Substitutions in a minibinder against Leptospira FlgA

The target is the flagella basal body P-ring formation protein FlgA C-terminal domain-containing protein of Leptospira interrogans, possibly a single domain of it. The site spans its N-terminal strand, a helical surface and neighbouring strands and loops.

Target sequence: MHIDWTIKDSKHEKVLSTFRIFSKGRDFIPEAVVRSVSKILASIPPSGSVLKVKDEDLIVNVGALDGLKKGSKIQIYNSSGKSGEATIEEIDYFLSRAVPDNGINGLKTISEGDRIFWKR

Starting binder, 69 residues: ESEWEYYAKYEAWLQVARLVPFNPKSPEPIIVLQSAKVPVGSSIRETIRKINEIARGFEEEYARKLAAQ

A model of the two together, with the target as the first chain:
């Protein structure tokens, strides 16, 4: 048994990636799905979201599991374009705290739900 | 960076998965289709949660189609 994955852009119907996972045995569906995770994650740019904008910093939904480290630079975007840049100052496994590169003024253009990106 | 500006406009990544028998020439192949949306900006943990939703859908549909043979 095998699973054919297609990763698409939902708006433009553009195929971003395709791959096949082969699995055998009684539990072939859970096994194939587990083996698919790394390939699915590799098909998507490293990204996250702003969870909370605080007085001097912000909380994001990505942490060490997602490949971030203290000192990581993140770029912040909304539907209109780039809304900010920040640096990770504290990191947990699933979330982190970032400080805008231009201080408190940088927070004025950042909102909850803004997308964040970084280079691997 | 222009790629990030492009991605920031998306609401979701569509993931489409298909279960196909090892030998597609089998007399009674079972084919199962499942899909889910994963929003741009989802963490790895949130993405894995969506993948597990697909897995449950596959198991349910596969079992239903197998029982109908």
């Amino acid at each position: 048994m095998h699973i054919d994955w297609t990763i698409k852009d939902s708006k433009h119907e553009k195929v971003l990636s395709t791959f096949r996972i082969f699995s055998k045995g009684r539990d072939f569906i859970p096994e194939a799905v587990v083996r698919s995770v790394s390939k699915i994650l590799a098909s998507i740019p490293p990204s996250g979201s702003v969870l909370k904008v605080k007085d001097e910093d912000l909380i994001v939904n990505v942490g060490a599991l997602d490949g971030l480290k203290k000192g990581s630079k993140i770029q912040i975007y909304n539907s209109s374009g780039k809304s900010g840049e920040a640096t990770i100052e504290e990191i947990d496994y699933f979330l982190s705290r970032a400080v805008p590169d231009n201080g408190i003024n940088g927070l004025k253009t950042i909102s909850e739900g803004d997308r964040i990106f970084w280079k691997r | 960076e222009s790629e990030w500006e492009y991605y920031a406009k998306y609401e979701a990544w569509l993931q489409v998965a298909r279960l196909v028998p090892f030998n597609p020439k089998s007399p009674e192949p079972i084919i199962v289709l499942q899909s889910a949306k994963v929003p741009v900006g989802s963490s790895i943990r949130e993405t894995i949660r969506k993948i597990n939703e697909i897995a449950r859908g596959f198991e349910e549909e596969y079992a239903r189609k197998l029982a109908a043979q």

All structures and outcomes here come from computation, not from laboratory measurement. Each mutant is made from and compared with the current lead, initially the starting binder, and only improvements are carried forward.

Problem: What does G41E do in the loop before the binder's second helix?

Solution: It is expected to hurt badly. The backbone of binder Gly41 hydrogen-bonds to target Ser47, Ser49 and Asn61, whereas the mutant cannot be placed reliably on the target. Glutamate probably needs more room than this close approach allows.

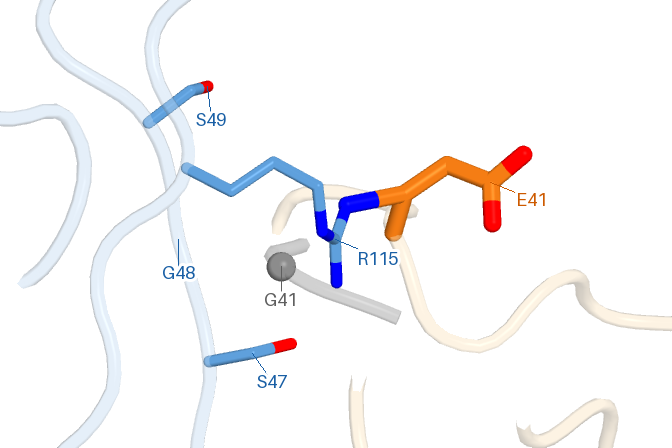
G41E beside target Ser47, Gly48, Ser49 and Arg115, with the old residue gray, the new one orange and the target's residues blue. In every panel, a dashed line is a polar contact in that particular model; the description keeps to bonds found in a majority of the models.

Problem: Does reversing a charge in the first helix, E5R, matter?

Solution: Predicted binding is essentially unchanged. Both side chains rest against target Tyr77, suggesting that this contact is indifferent to charge.

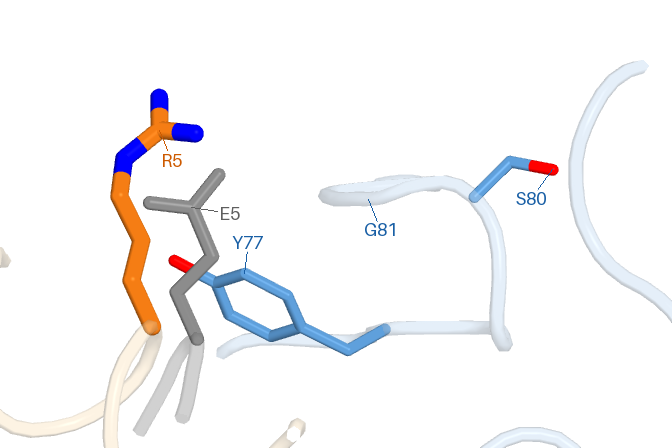
E5R near target Tyr77, Ser80 and Gly81.

Problem: How does A17R fare in the binder's first strand?

Solution: This is a far poorer predicted binder. Binder Ala17 lies against target Trp5, and with arginine no dependable binding arrangement emerges. A long, charged side chain probably cannot fit there.

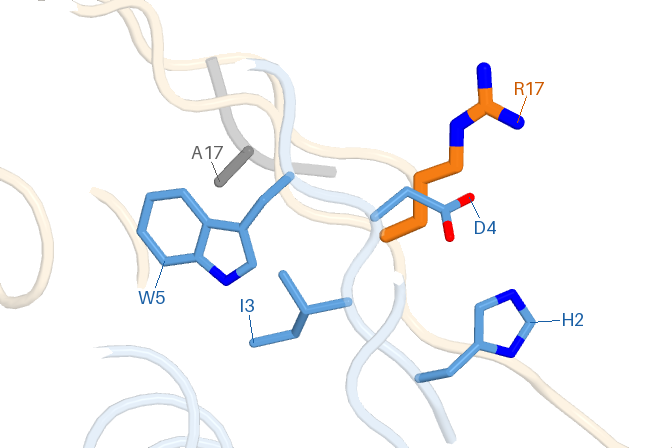
A17R, laid onto the earlier design's pose, beside target Ile3, Asp4 and Trp5.

Problem: What follows from Y10Q, in the loop after the first helix?

Solution: It is expected to help, and this mutant becomes the current lead. Binder Tyr10 touches target Asp9 and His12, while glutamine keeps only Asp9. Elsewhere, binder Leu19 gains target Ile3 and binder Pro21 loses target Met1. A smaller polar residue may suit this polar loop, though the contacts offer no clear explanation.

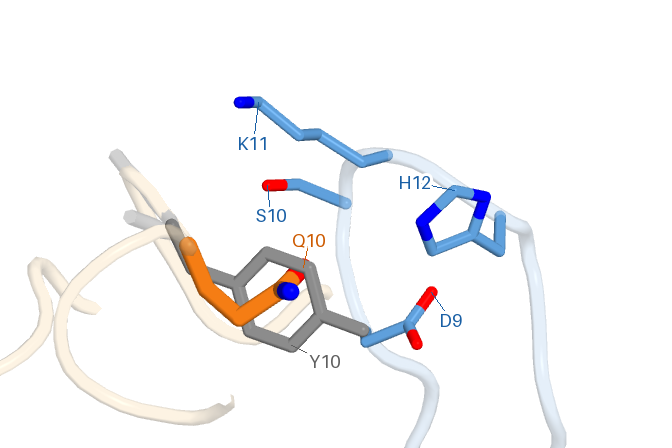
Y10Q alongside target Asp9, Ser10, Lys11 and His12.

Problem: How does the first strand take L14H?

Solution: The prediction stays level. Leucine and histidine both pair backbones with target Lys8 and lean against it, so side-chain identity seems secondary.

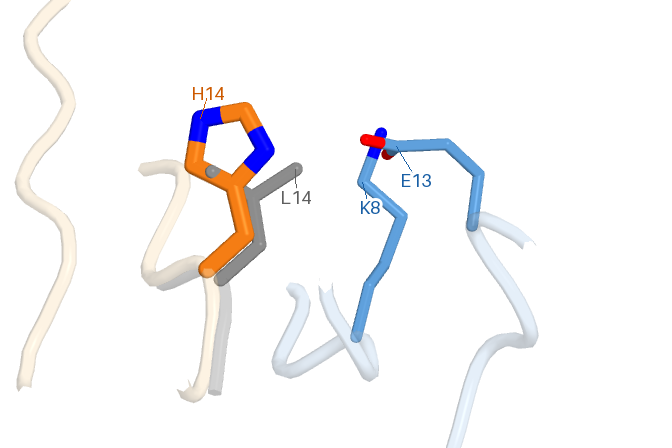
L14H near target Lys8 and Glu13.

Problem: What happens with I44N in the binder's second helix?

Solution: The mutant is a much poorer predicted binder. Binder Ile44 contacts target Leu41 and Asp66. Asparagine keeps Leu41, loses Asp66, touches the target's own Ile44 and hydrogen-bonds to target Pro45 and Ser47. The binder shifts, its Ala12 losing a backbone bond to target Ser10 and its Trp13 leaving target Asp9 and Leu16. The new bonds apparently cannot offset that displacement.

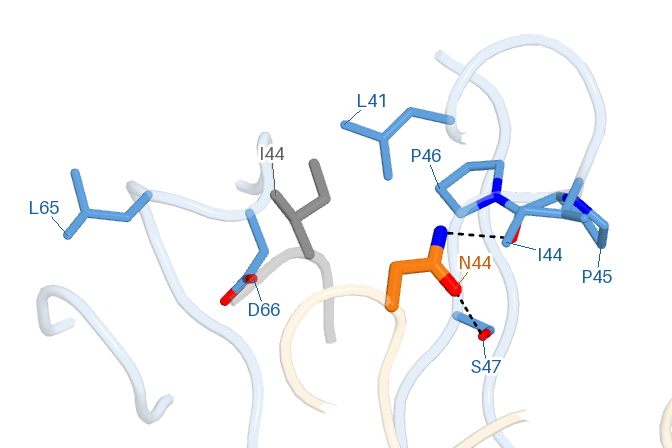
Binder substitution I44N among target Leu41, Pro45, Ser47 and Asp66.

Problem: Does R18Y, in the first strand, help or hurt?

Solution: It is expected to hurt. Both residues pair backbones with target Asp4, but tyrosine cannot form the salt bridge that arginine makes in the starting design. Despite some new contacts, binder Trp13 loses target Leu16 and Pro45. The missing charge and this lost packing may both contribute.

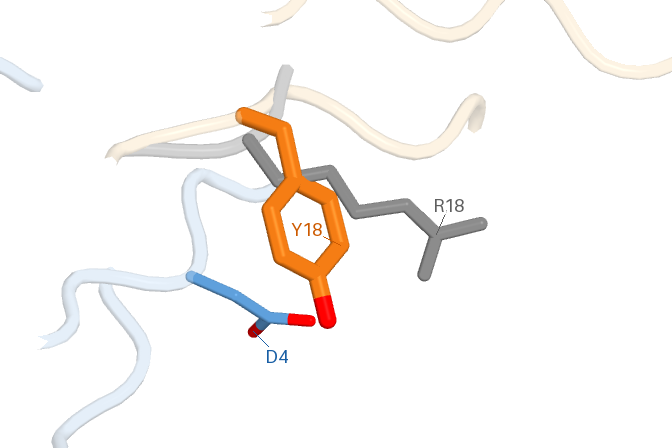
R18Y opposite target Asp4.

Problem: What is the effect of P21V at the end of that strand?

Solution: A better predicted binder results, and it becomes the current lead. Proline touches target Phe28, while valine reaches Met1 too. Binder Ala8 also gains a backbone hydrogen bond to target Arg115, although binder Leu19 leaves Phe28. Valine favors strands and plausibly suits this nonpolar patch.

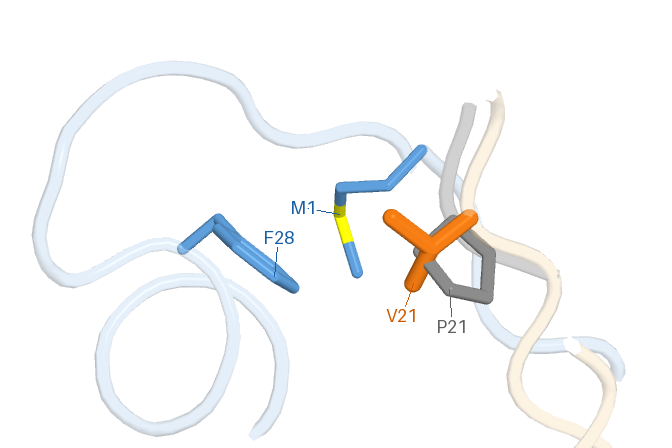
P21V beside target Met1 and Phe28.

Problem: How does F22P, in the adjoining loop, compare?

Solution: This substitution is expected to help and joins the current lead. Phenylalanine contacts target His2, whereas proline lies against Met1, and the bond from binder Ala8 to target Arg115 disappears. Proline restricts the backbone and may steady the strand's exit.

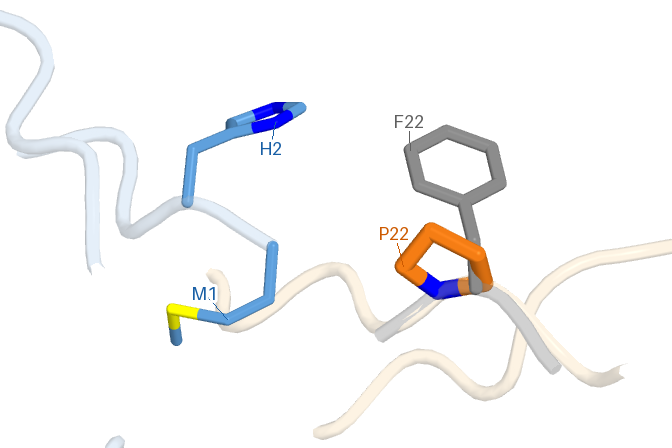
F22P next to target Met1 and His2.

Problem: What does I51F do in the second helix?

Solution: It makes a poorer predicted binder. Either residue meets target Val37 and Ile40, but with phenylalanine, binder Ile48 loses Val37. The larger ring may disturb its neighbour's fit.

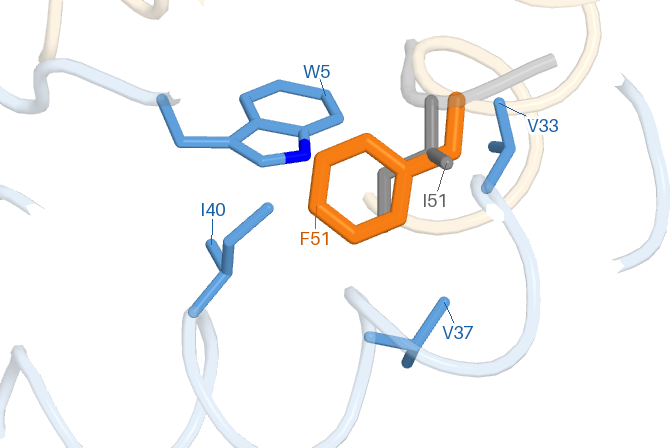
I51F among target Trp5, Val33, Val37 and Ile40.

Problem: How does I44N fare now that the current lead carries Y10Q+P21V+F22P?

Solution: This time predicted binding barely moves. Asparagine retains isoleucine's contacts with target Leu41 and Asp66 and adds a hydrogen bond to the backbone of target Leu65. The earlier penalty may therefore reflect the binder's shift more than a strict need for isoleucine.

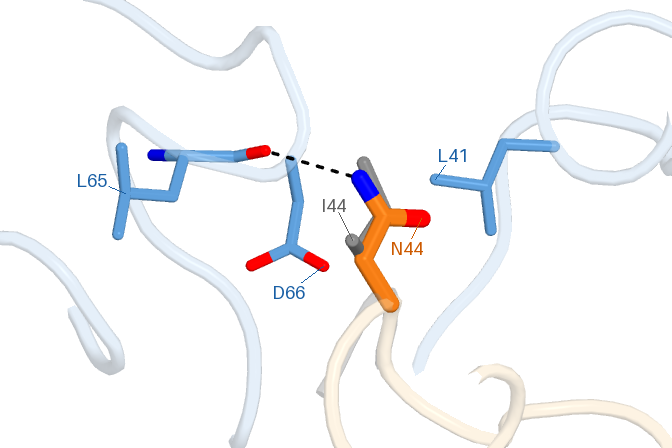
Binder substitution I44N beside target Leu41, Leu65 and Asp66.

Problem: What comes of placing a ring in the first strand with A17F?

Solution: It is expected to hurt severely. Contact with target Trp5 persists, but binder Leu14 stops packing against target Lys8, and binder Gly41 loses hydrogen bonds to target Ser47 and Ser49. Together with A17R, this suggests that position 17 has little spare room.

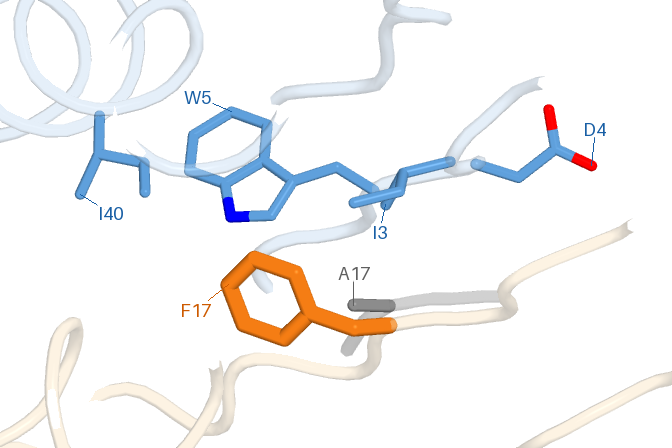
A17F near target Ile3, Trp5 and Ile40.

Problem: Does F58L, in the second helix, change anything?

Solution: The mutant is a comparable predicted binder. Phenylalanine touches target Ile3 and Ile29, leucine only Ile29. A smaller hydrophobic residue appears sufficient.

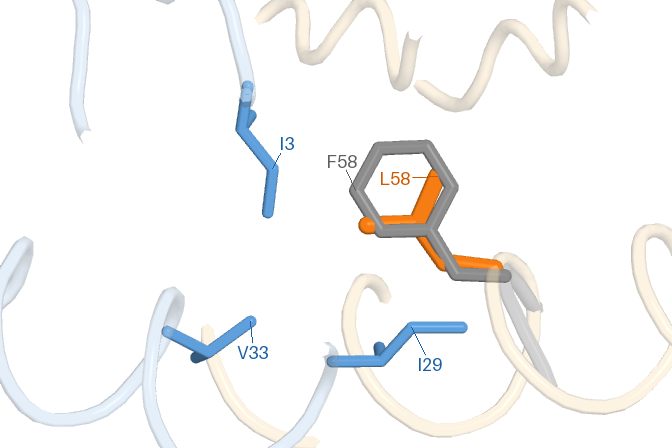
F58L facing target Ile3, Ile29 and Val33.

Problem: What does adding a methyl group to the loop with G41A do?

Solution: The result is a poorer predicted binder. Of glycine's hydrogen-bond partners, target Ser47, Ser49 and Asn61, alanine keeps only Ser47. It presses against target Gly48 and Arg115, and binder Val40 loses its backbone bond to Arg115. As with glutamate, the side chain seems to obstruct the backbone's approach.

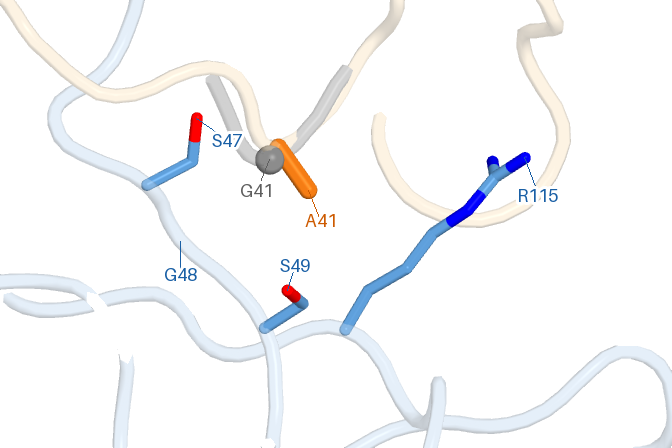
G41A beside target Ser47, Gly48, Ser49 and Arg115.

Problem: How does Y7W perform in the first helix?

Solution: It is expected to be neutral. Tryptophan keeps tyrosine's contacts with target Pro45 and Phe117 and adds target Leu16 and Ile44. However, binder Trp13 loses target Asp9 and Leu16, so gains and losses may cancel.

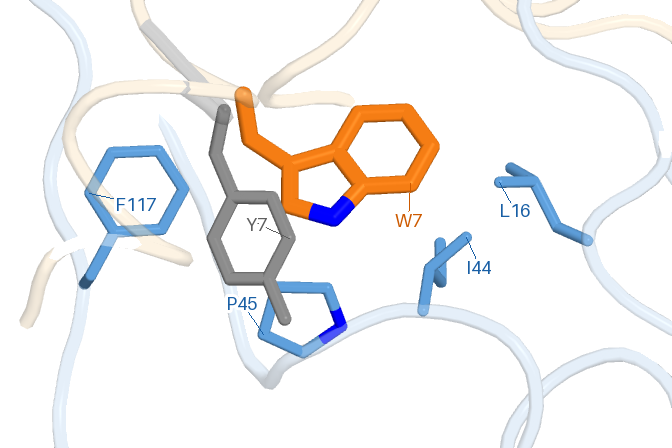
Y7W among target Leu16, Ile44, Pro45 and Phe117.

Problem: What about E11P, in the loop before the first strand?

Solution: The prediction is much the same. Glutamate only grazes target Ser10 and Arg115, as does proline, which also brushes target Lys11. This position seems peripheral.

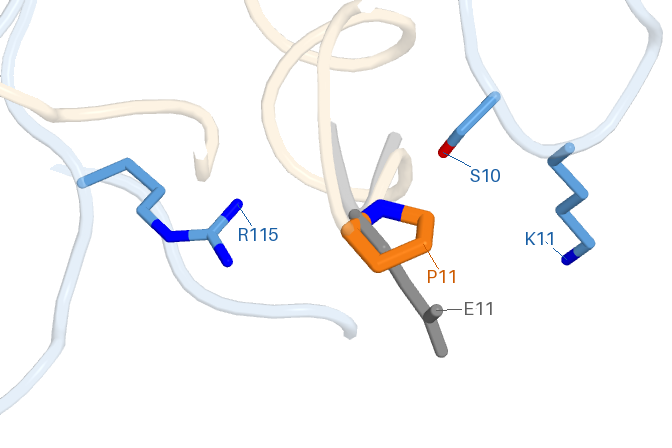
E11P near target Ser10, Lys11 and Arg115.

Problem: What is the effect of V40W, in the loop before the second helix?

Solution: Predicted binding holds steady, so the current lead stays. Tryptophan preserves valine's backbone bond to target Arg115 and contact with Phe117, and also reaches target Leu16, Ile44 and Pro45. Binder Ala8 loses Phe117, however, and the extra bulk may mostly redistribute packing.

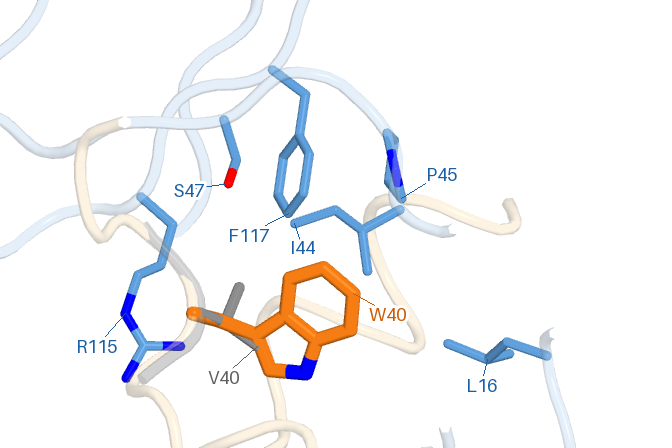
V40W among target Leu16, Ile44, Pro45, Arg115 and Phe117.

The best design of the series carries Y10Q+P21V+F22P. It is a far better predicted binder than the start, with a confidently modelled interface.

Final sequence: ESEWEYYAKQEAWLQVARLVVPNPKSPEPIIVLQSAKVPVGSSIRETIRKINEIARGFEEEYARKLAAQ

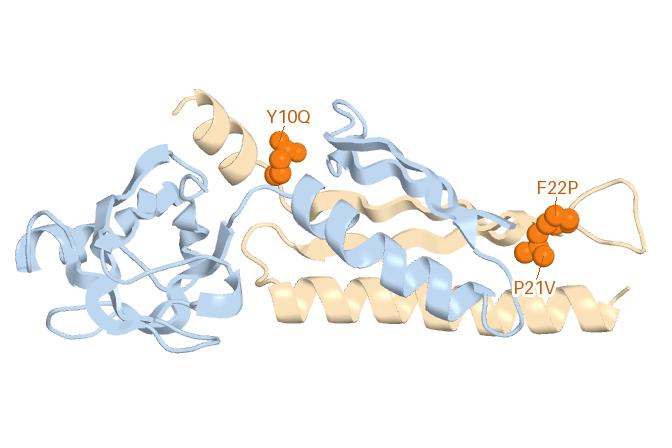
The final complex, with the target pale blue, the binder pale orange and the side chains that differ from the start as orange spheres.

The predictions favor a binder whose strand, from Ala12 to Val20, pairs backbones with the target's N-terminal stretch. They prefer small Ala17 against target Trp5 and positively charged Arg18 opposite target Asp4. Before the strand they favor glutamine over tyrosine at binder position 10, and at its far end Val21 against target Met1 and Phe28, followed by Pro22. Binder position 41 does best as glycine, whose backbone reaches target Ser47, Ser49 and Asn61.

Nonpolar packing completes the modelled interface. Binder Trp4, Tyr7 and Ala8 cover the patch around target Tyr77 and Phe117, while binder Ile48 and Ile51 meet target Val37. The predictions argue against bulk at binder positions 17 and 51, a side chain at 41 and tyrosine at 18, and they leave asparagine at 44 a risk with no evident gain. Tryptophan at 7 or 40 adds contacts without improving predicted binding, so they favor preserving the close backbone fit over enlarging side chains.